Designing a Minibinder for a Bacterial Integrase

The chemical problem at this site is how to cover a surface that mixes hydrophobic side chains, exposed backbone and charged groups. Burying the hydrophobic parts generally pays, but any polar group buried with them gives up water and needs a new partner. The target is a tyrosine-type recombinase/integrase from Enterobacteriaceae, possibly a single domain of it, and the binder is a helical minibinder of 89 residues.

Target sequence: TGYTGSVITKTATQIIMLTGVRTQELRFACWEDIDFDKKLWEIPAEAMKMKRPHIVPLPDQVIALFKQLEPISKHHPLVFIGRNDPRKPISKESIN

Starting binder: SLSKKEIKKFFSIFDKVMFNDDKIKKFIEAFKKVKNPEEYEELKFEKIIDIIAEWYKKSGLPKEYYLKESIRDRMEDNYDLYKDFLKEQ

Predicted structure:
Amino acid sequence: TGYTGSVITKTATQIIMLTGVRTQELRFACWEDIDFDKKLWEIPAEAMKMKRPHIVPLPDQVIALFKQLEPISKHHPLVFIGRNDPRKPISKESIN
Amino acid sequence: SLSKKEIKKFFSIFDKVMFNDDKIKKFIEAFKKVKNPEEYEELKFEKIIDIIAEWYKKSGLPKEYYLKESIRDRMEDNYDLYKDFLKEQ
Repeated sequence: TGYTGSVITKTATQIIMLTGVRTQELRFACWEDIDFDKKLWEIPAEAMKMKRPHIVPLPDQVIALFKQLEPISKHHPLVFIGRNDPRKPISKESIN
Repeated sequence: SLSKKEIKKFFSIFDKVMFNDDKIKKFIEAFKKVKNPEEYEELKFEKIIDIIAEWYKKSGLPKEYYLKESIRDRMEDNYDLYKDFLKEQ
């Protein structure tokens, strides 16, 4: 469908498959962590366990997928905002 | 789940990232000879890991960011997501 929640979930799935990130890394992505000029996405949560952030290089196609979500969620910290509460991410179950 | 059109787009992106798409063609030809597709799905999944790791390497990141074992570790929990993609190929 073209419904907003469906667009967010479909886009999330595409980004996971193209970048190889974990579902939990994707779900909690913040706009501030994405550098559109350098085309890098810095993921802090898993890096604390390993002493460094994980850095995801973003192909132009993935950049376009993130930009598809700008009109939907850029006014919130999270990229993949929850259906009922934009302060929460989409559920793990909606990706699976 | 991803549609057939979206899966083709995924491979198009992978083709742009890799210098040599002959590896993908040889992998697919080997798949045609396998009688049990589930046995071959693990080999196709390993190939996707290689493609993603190669993209990280080409991006100029330090070696610790593109170690294949690290990439595989991140992708294994999503094997079922890739499995549907692998069946369409």

On the target, a helix presents M17, L18 and T19, a strand runs from H54 to P57, and the charged R22, E25 and R52 border these features. All structures here are predicted, and every outcome is computed from them, not measured. Each trial makes one mutation in the reference, meaning the best design so far.

Trial 1. If R74M is applied to the starting binder, predicted binding goes down sharply. R74, in the binder's fourth helix, forms a salt bridge with target E25, hydrogen bonds to H54 and lies against H54 and R22. Methionine removes the like-charge pairing with R22, but can make neither polar interaction, and the variant cannot be placed reliably on the target. The polar bonds seem to be worth more than the repulsion costs.

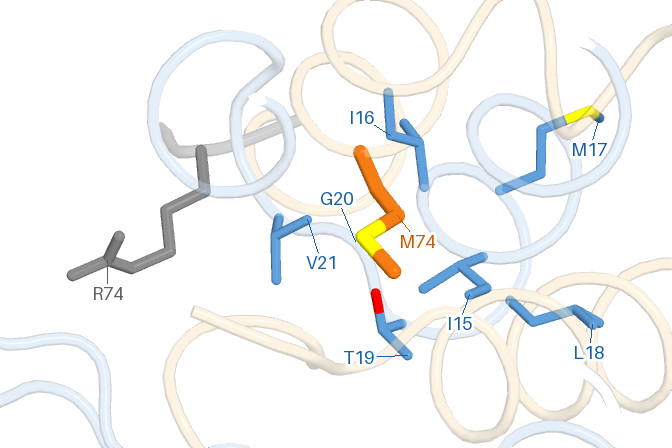
R74M near target T19, G20 and V21, with the old side chain in gray, the new one in orange and target residues in blue. These views use one predicted model apiece and draw its polar contacts as dashes; the text follows the consensus of the predictions, so the two can differ.

Trial 2. According to the prediction, the Y65Q variant binds about as well as the reference. Y65, in a binder loop, rests against target R52, H54 and I55. Glutamine keeps only the I55 contact but adds a hydrogen bond to that residue's backbone, while binder V17 picks up target Q61. The gains plausibly offset the lost packing, and the reference keeps its tyrosine.

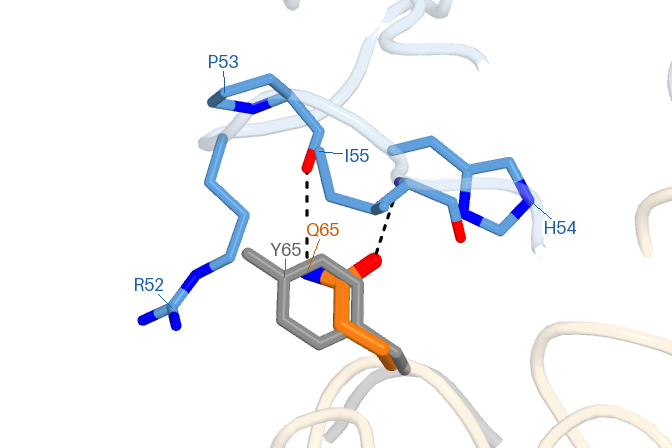
Y65Q beside target R52, P53, H54 and I55.

Trial 3. If the binder takes on F85V, its engagement with the target is expected to be enhanced. Position 85, in the fifth helix, touches target M17 with either side chain, so this contact does not require a ring. Elsewhere, binder Y56 loses its hydrogen bond to target H54. Neither observation explains the gain. F85V is carried into the new reference.

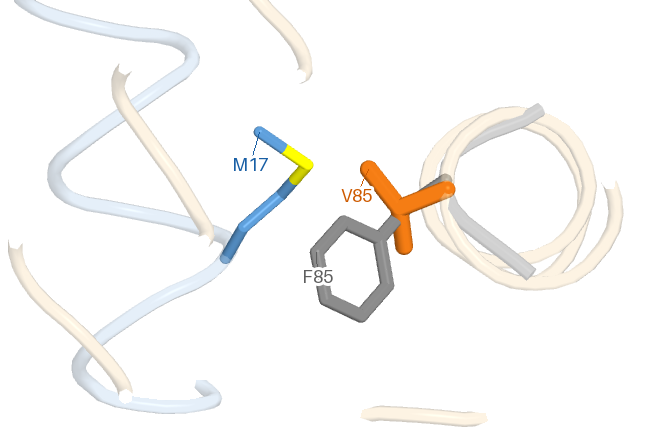
F85V beside target M17.

Trial 4. With L61M, the binder's modelled affinity falls steeply. L61 sits in a loop and nestles against I55 and P57 of the target strand. Methionine is also hydrophobic, but it is longer, unbranched and more flexible, and no dependable bound arrangement emerges. This suggests that the strand favors leucine's particular shape.

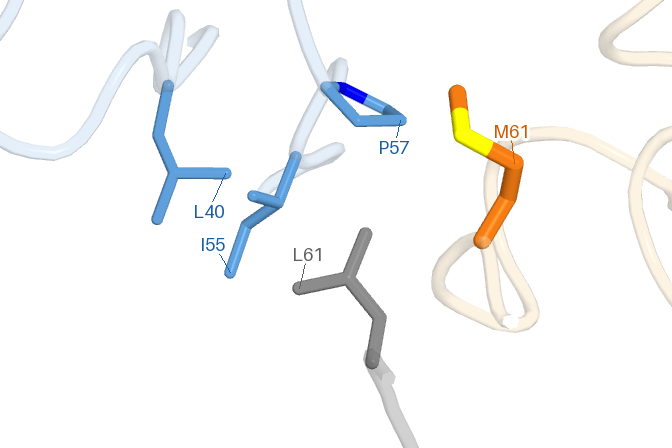
L61M near target L40, I55 and P57.

Trial 5. For Y56I, the computed effect on binding is strongly unfavorable. Y56, in the binder's third helix, hydrogen bonds to the backbone of target T19 and lies across H54, V56 and P57, linking the target's helix to its strand. Isoleucine has neither the hydroxyl nor the reach, and the position of the binder becomes uncertain. Both properties may matter, since this mutation removes them together.

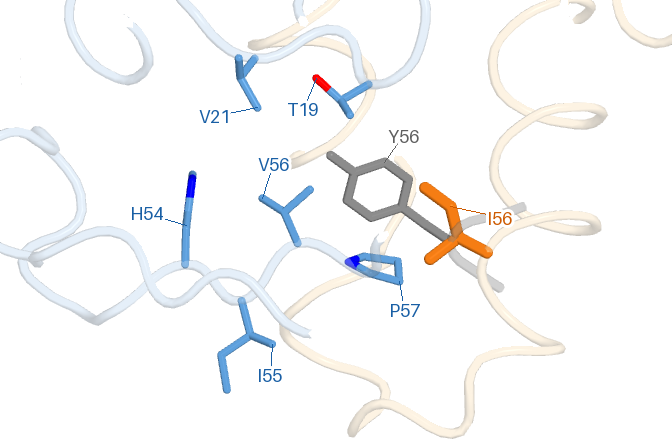
Y56I among target T19, V21, H54, V56 and P57.

Trial 6. If Y65M is applied, binding is predicted to go down a long way. In the current reference, Y65 leans on target R52 and I55, whereas the methionine variant has no trustworthy placement. Glutamine was tolerated here, so loss of the ring alone is an unlikely explanation. Tyrosine and glutamine both end in a polar group, which may suit this edge of the strand, although glutamine was tested before F85V.

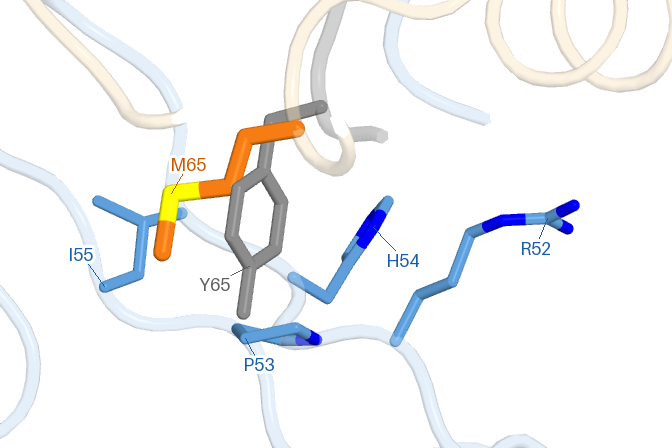
Y65M beside target R52, P53, H54 and I55.

Trial 7. According to the prediction, the E64L variant binds far worse than the reference. The binder's loop residue E64 lies against target R52, where a negative charge complements the arginine. Leucine offers only hydrocarbon, and the model settles on no convincing complex. Lost charge complementarity is a reasonable inference, although the reference shows simple contact here and no salt bridge.

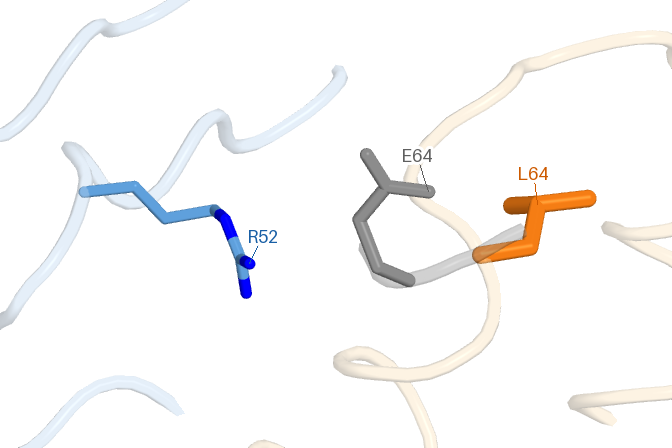
E64L beside target R52.

Trial 8. If the binder takes on L2Y, its predicted engagement is impaired. L2, near the binder's N-terminus, touches target M17, but tyrosine finds no lasting partner. The neighboring contacts also shift: binder F10 leaves M17 and L18, and E6 leaves target K10, while binder F11 reaches L18 and P59 and binder M18 reaches M17. The bulkier residue appears to reseat the first helix, and the new contacts apparently do not repay the old.

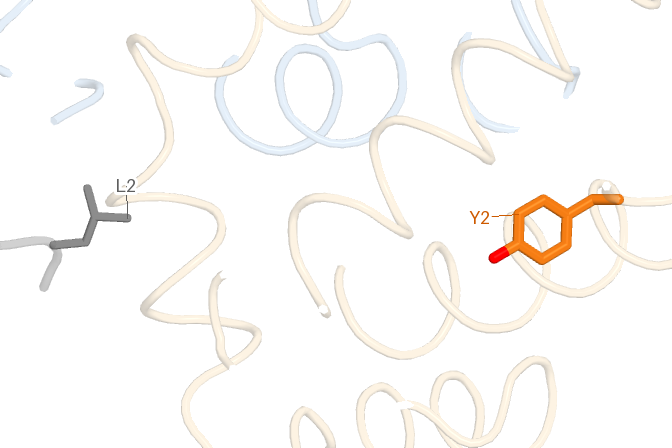
L2Y, with no target residue close enough to be drawn.

Trial 9. Modified by F14Y, the binder sees its computed affinity fall. F14, in the loop after the first helix, sits against target L18, and tyrosine does the same. The contacts therefore do not explain the loss. One possibility is that the added hydroxyl enters hydrophobic surroundings without a hydrogen-bonding partner.

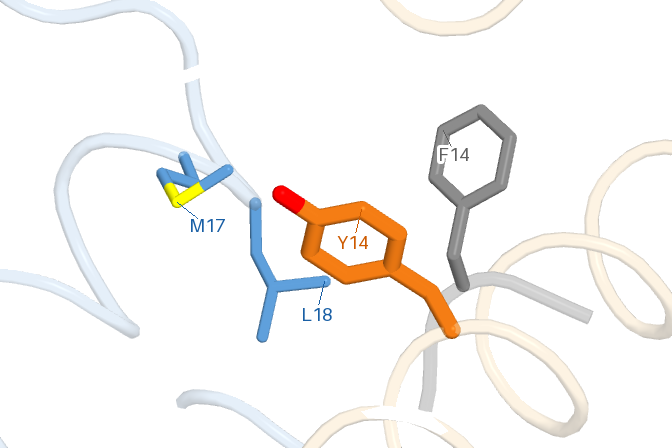
F14Y beside target M17 and L18.

Trial 10. For F10K, the predicted effect is heavily unfavorable. F10, in the first helix, covers target M17 and L18, whereas lysine makes no persistent contact. Binder L2, E6 and I13 also lose contacts with the target, although Y56 regains its hydrogen bond to H54. A charged side chain probably cannot replace a ring on this hydrophobic patch, and the neighbors loosen with it.

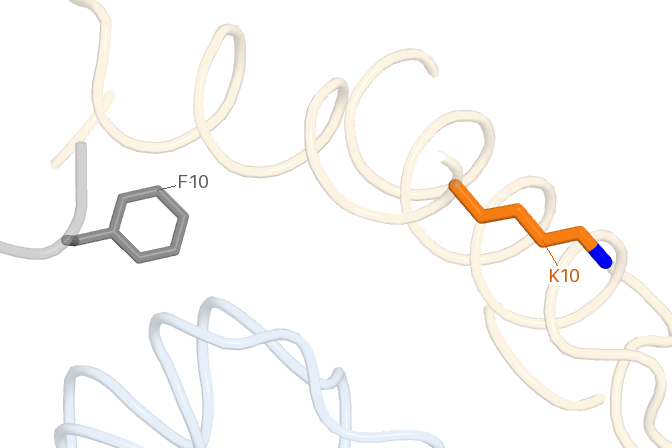
F10K, with no target residue close enough to be drawn.

Trial 11. If L81E is applied, modelled binding goes down severely. L81, in the fifth helix, fits among target T13, I16, M17 and I95. With glutamate there, the prediction cannot dock the binder with any assurance. The likely cause is the cost of taking a carboxylate out of water and into a largely nonpolar hollow.

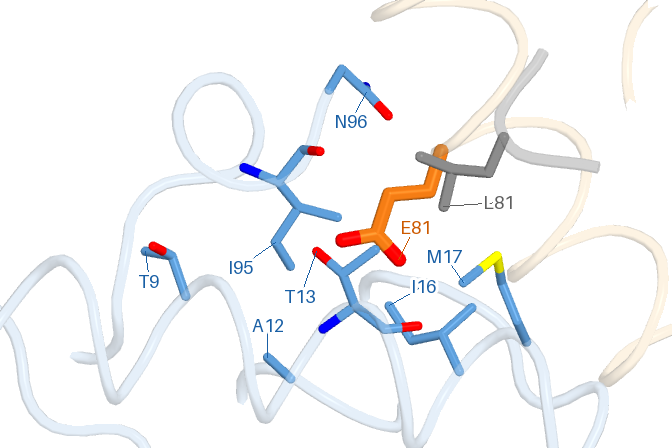
L81E among target T13, I16, M17, I95 and N96.

Trial 12. According to the prediction, the K16Y variant binds much worse than the reference. Position 16 lies in a binder loop and only grazes target Q61, as either lysine or tyrosine. Binder Y65 loses target R52, and Y56 again recovers its bond to H54. These small changes do not account for so large a loss. They do show, as in trial 10, that a restored hydrogen bond need not mean a better design.

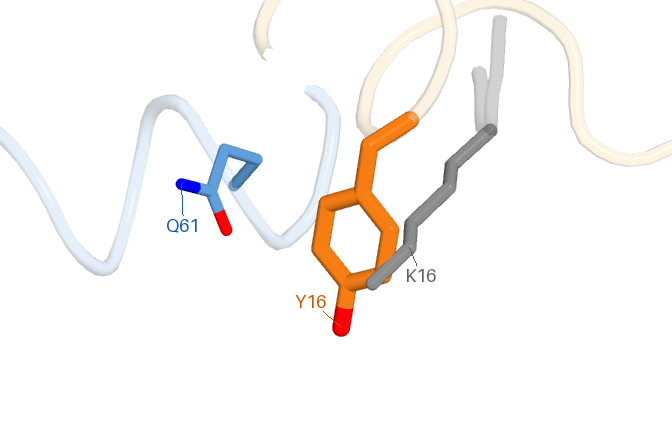
K16Y near target Q61.

Trial 13. If the binder takes on K23L, its engagement is predicted to be enhanced. Position 23 is in the second helix, and neither side chain keeps up any contact with the target. The only interface change is that binder Y65 leaves target R52, which does not explain the gain. Leucine may steady the binder's own fold, but that is conjecture. K23L joins F85V in the reference.

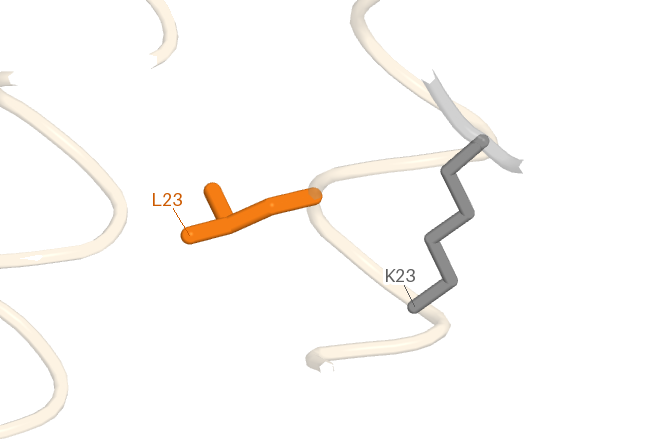
K23L, with no target residue close enough to be drawn.

Trial 14. With V85W, the binder's predicted affinity rises. Valine touches only target M17, while tryptophan spreads over Q14, M17 and L18 and hydrogen bonds to Q14. Binder I13 and D15 gain backbone hydrogen bonds with target Q61, as L2 and E6 give up their contacts. Size alone cannot be the reason, because valine outperformed phenylalanine. More likely, the indole earns its bulk by pairing wider coverage with a polar bond. The reference now carries W85 and L23.

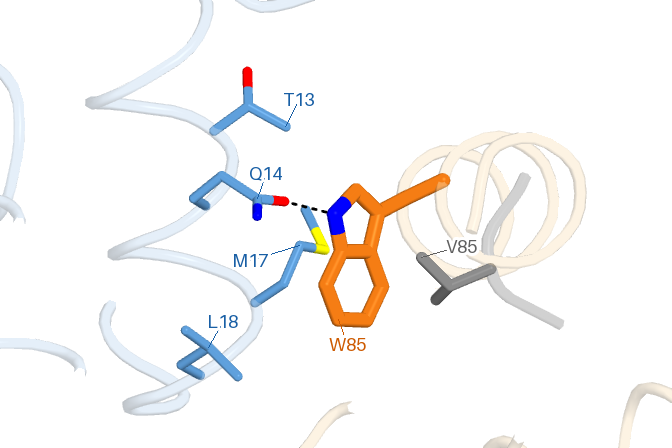
V85W beside target T13, Q14, M17 and L18.

Trial 15. For Y82M, the modelled effect is very unfavorable. Y82, in the fifth helix, touches target M17 and hydrogen bonds to the backbone at I16 and M17. Methionine keeps the packing but loses those bonds. New contacts from binder N78 to the backbone of target V21, and from L81 to T13 and I16, do not make up the difference. The comparison points to the tyrosine hydroxyl as the valuable feature.

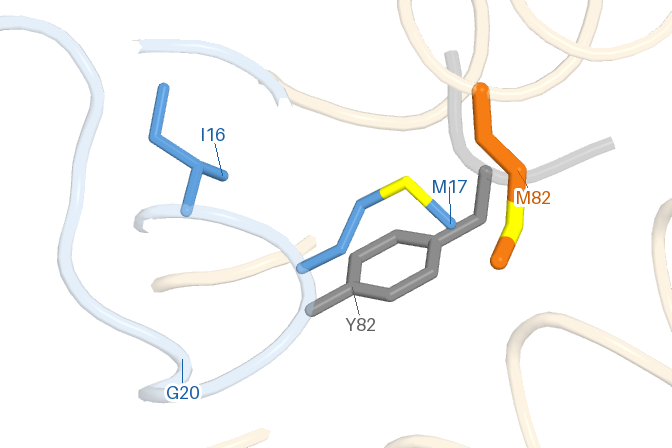
Y82M beside target I16, M17 and G20.

Trial 16. If S59N is applied, computed binding goes down markedly. S59, in the third helix, sits against target P57, which binder W55, Y56 and L61 also touch. The asparagine variant yields no credible binding arrangement. Its larger amide side chain probably does not fit in this crowded spot.

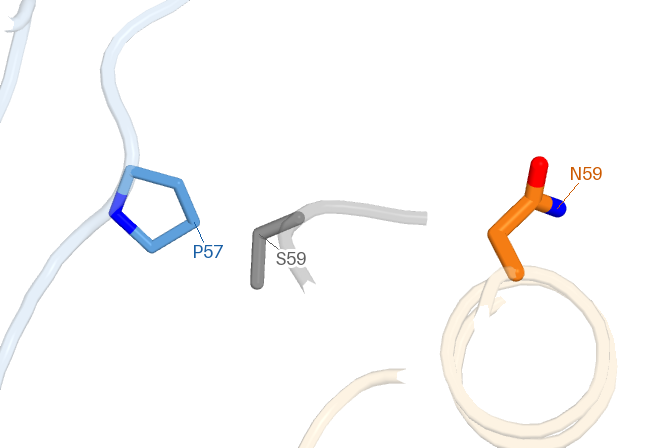
S59N beside target P57.

Trial 17. According to the prediction, L61M, now made alongside L23 and W85, again binds far worse than the reference. This time methionine is placed against target I55 and P57, just as leucine is, and binder L81 and W85 both gain contact with target T13. The contacts leave the loss unexplained, but the same result in two backgrounds supports a preference for leucine's shape.

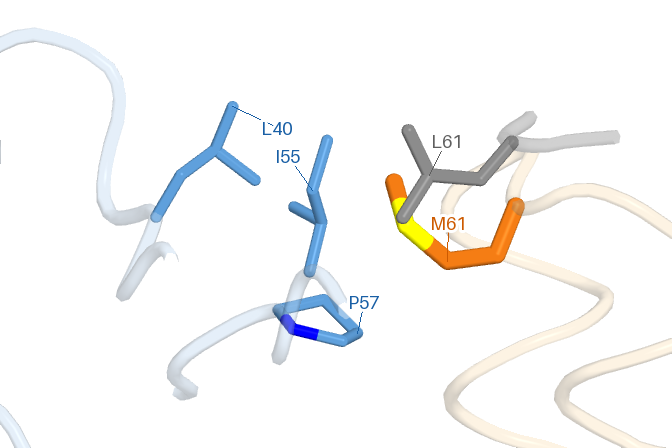
L61M near target L40, I55 and P57.

The best design overall is the one from trial 14, which differs from the start by K23L and F85W. It is predicted to bind far better than the starting binder, and its interface is modelled with confidence.

Final binder: SLSKKEIKKFFSIFDKVMFNDDLIKKFIEAFKKVKNPEEYEELKFEKIIDIIAEWYKKSGLPKEYYLKESIRDRMEDNYDLYKDWLKEQ

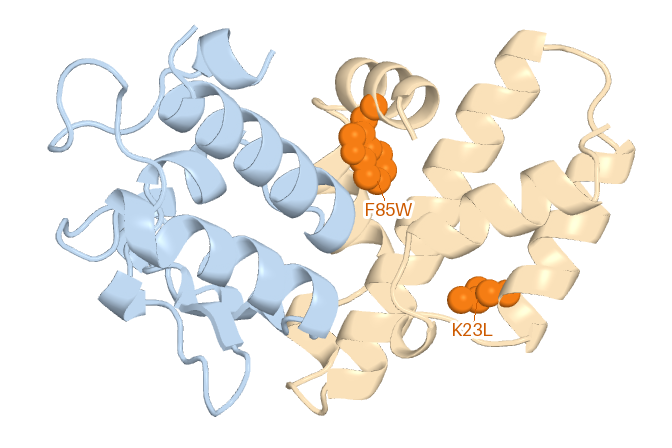
The final complex, with the target in pale blue, the binder in pale orange and the side chains that differ from the start as orange spheres.

What does this target want from a binder? On its helix, the predictions favor hydrophobic cover for M17 and L18, supplied by binder F14 and L81, together with a tryptophan at 85 that also bonds to target Q14. They favor tyrosines at binder positions 56 and 82, whose hydroxyls can reach the target backbone. Around target P57, they favor a close fit from a small S59 and a branched L61, beside W55, which contacts P57 through P59 but was never varied. At the charged border, they favor binder R74 opposite target E25 and H54, an acidic E64, which forms a salt bridge with target R52 in the final model, and tyrosine or glutamine at 65. Away from the interface, they prefer leucine to lysine at 23.

The predictions disfavor a charge in place of binder F10 or L81, nonpolar replacements at 56, 64, 65, 74 and 82, asparagine at 59, methionine at 61, and tyrosine at 2, 14 or 16. Most of these positions were tested with only one alternative, so other side chains remain open.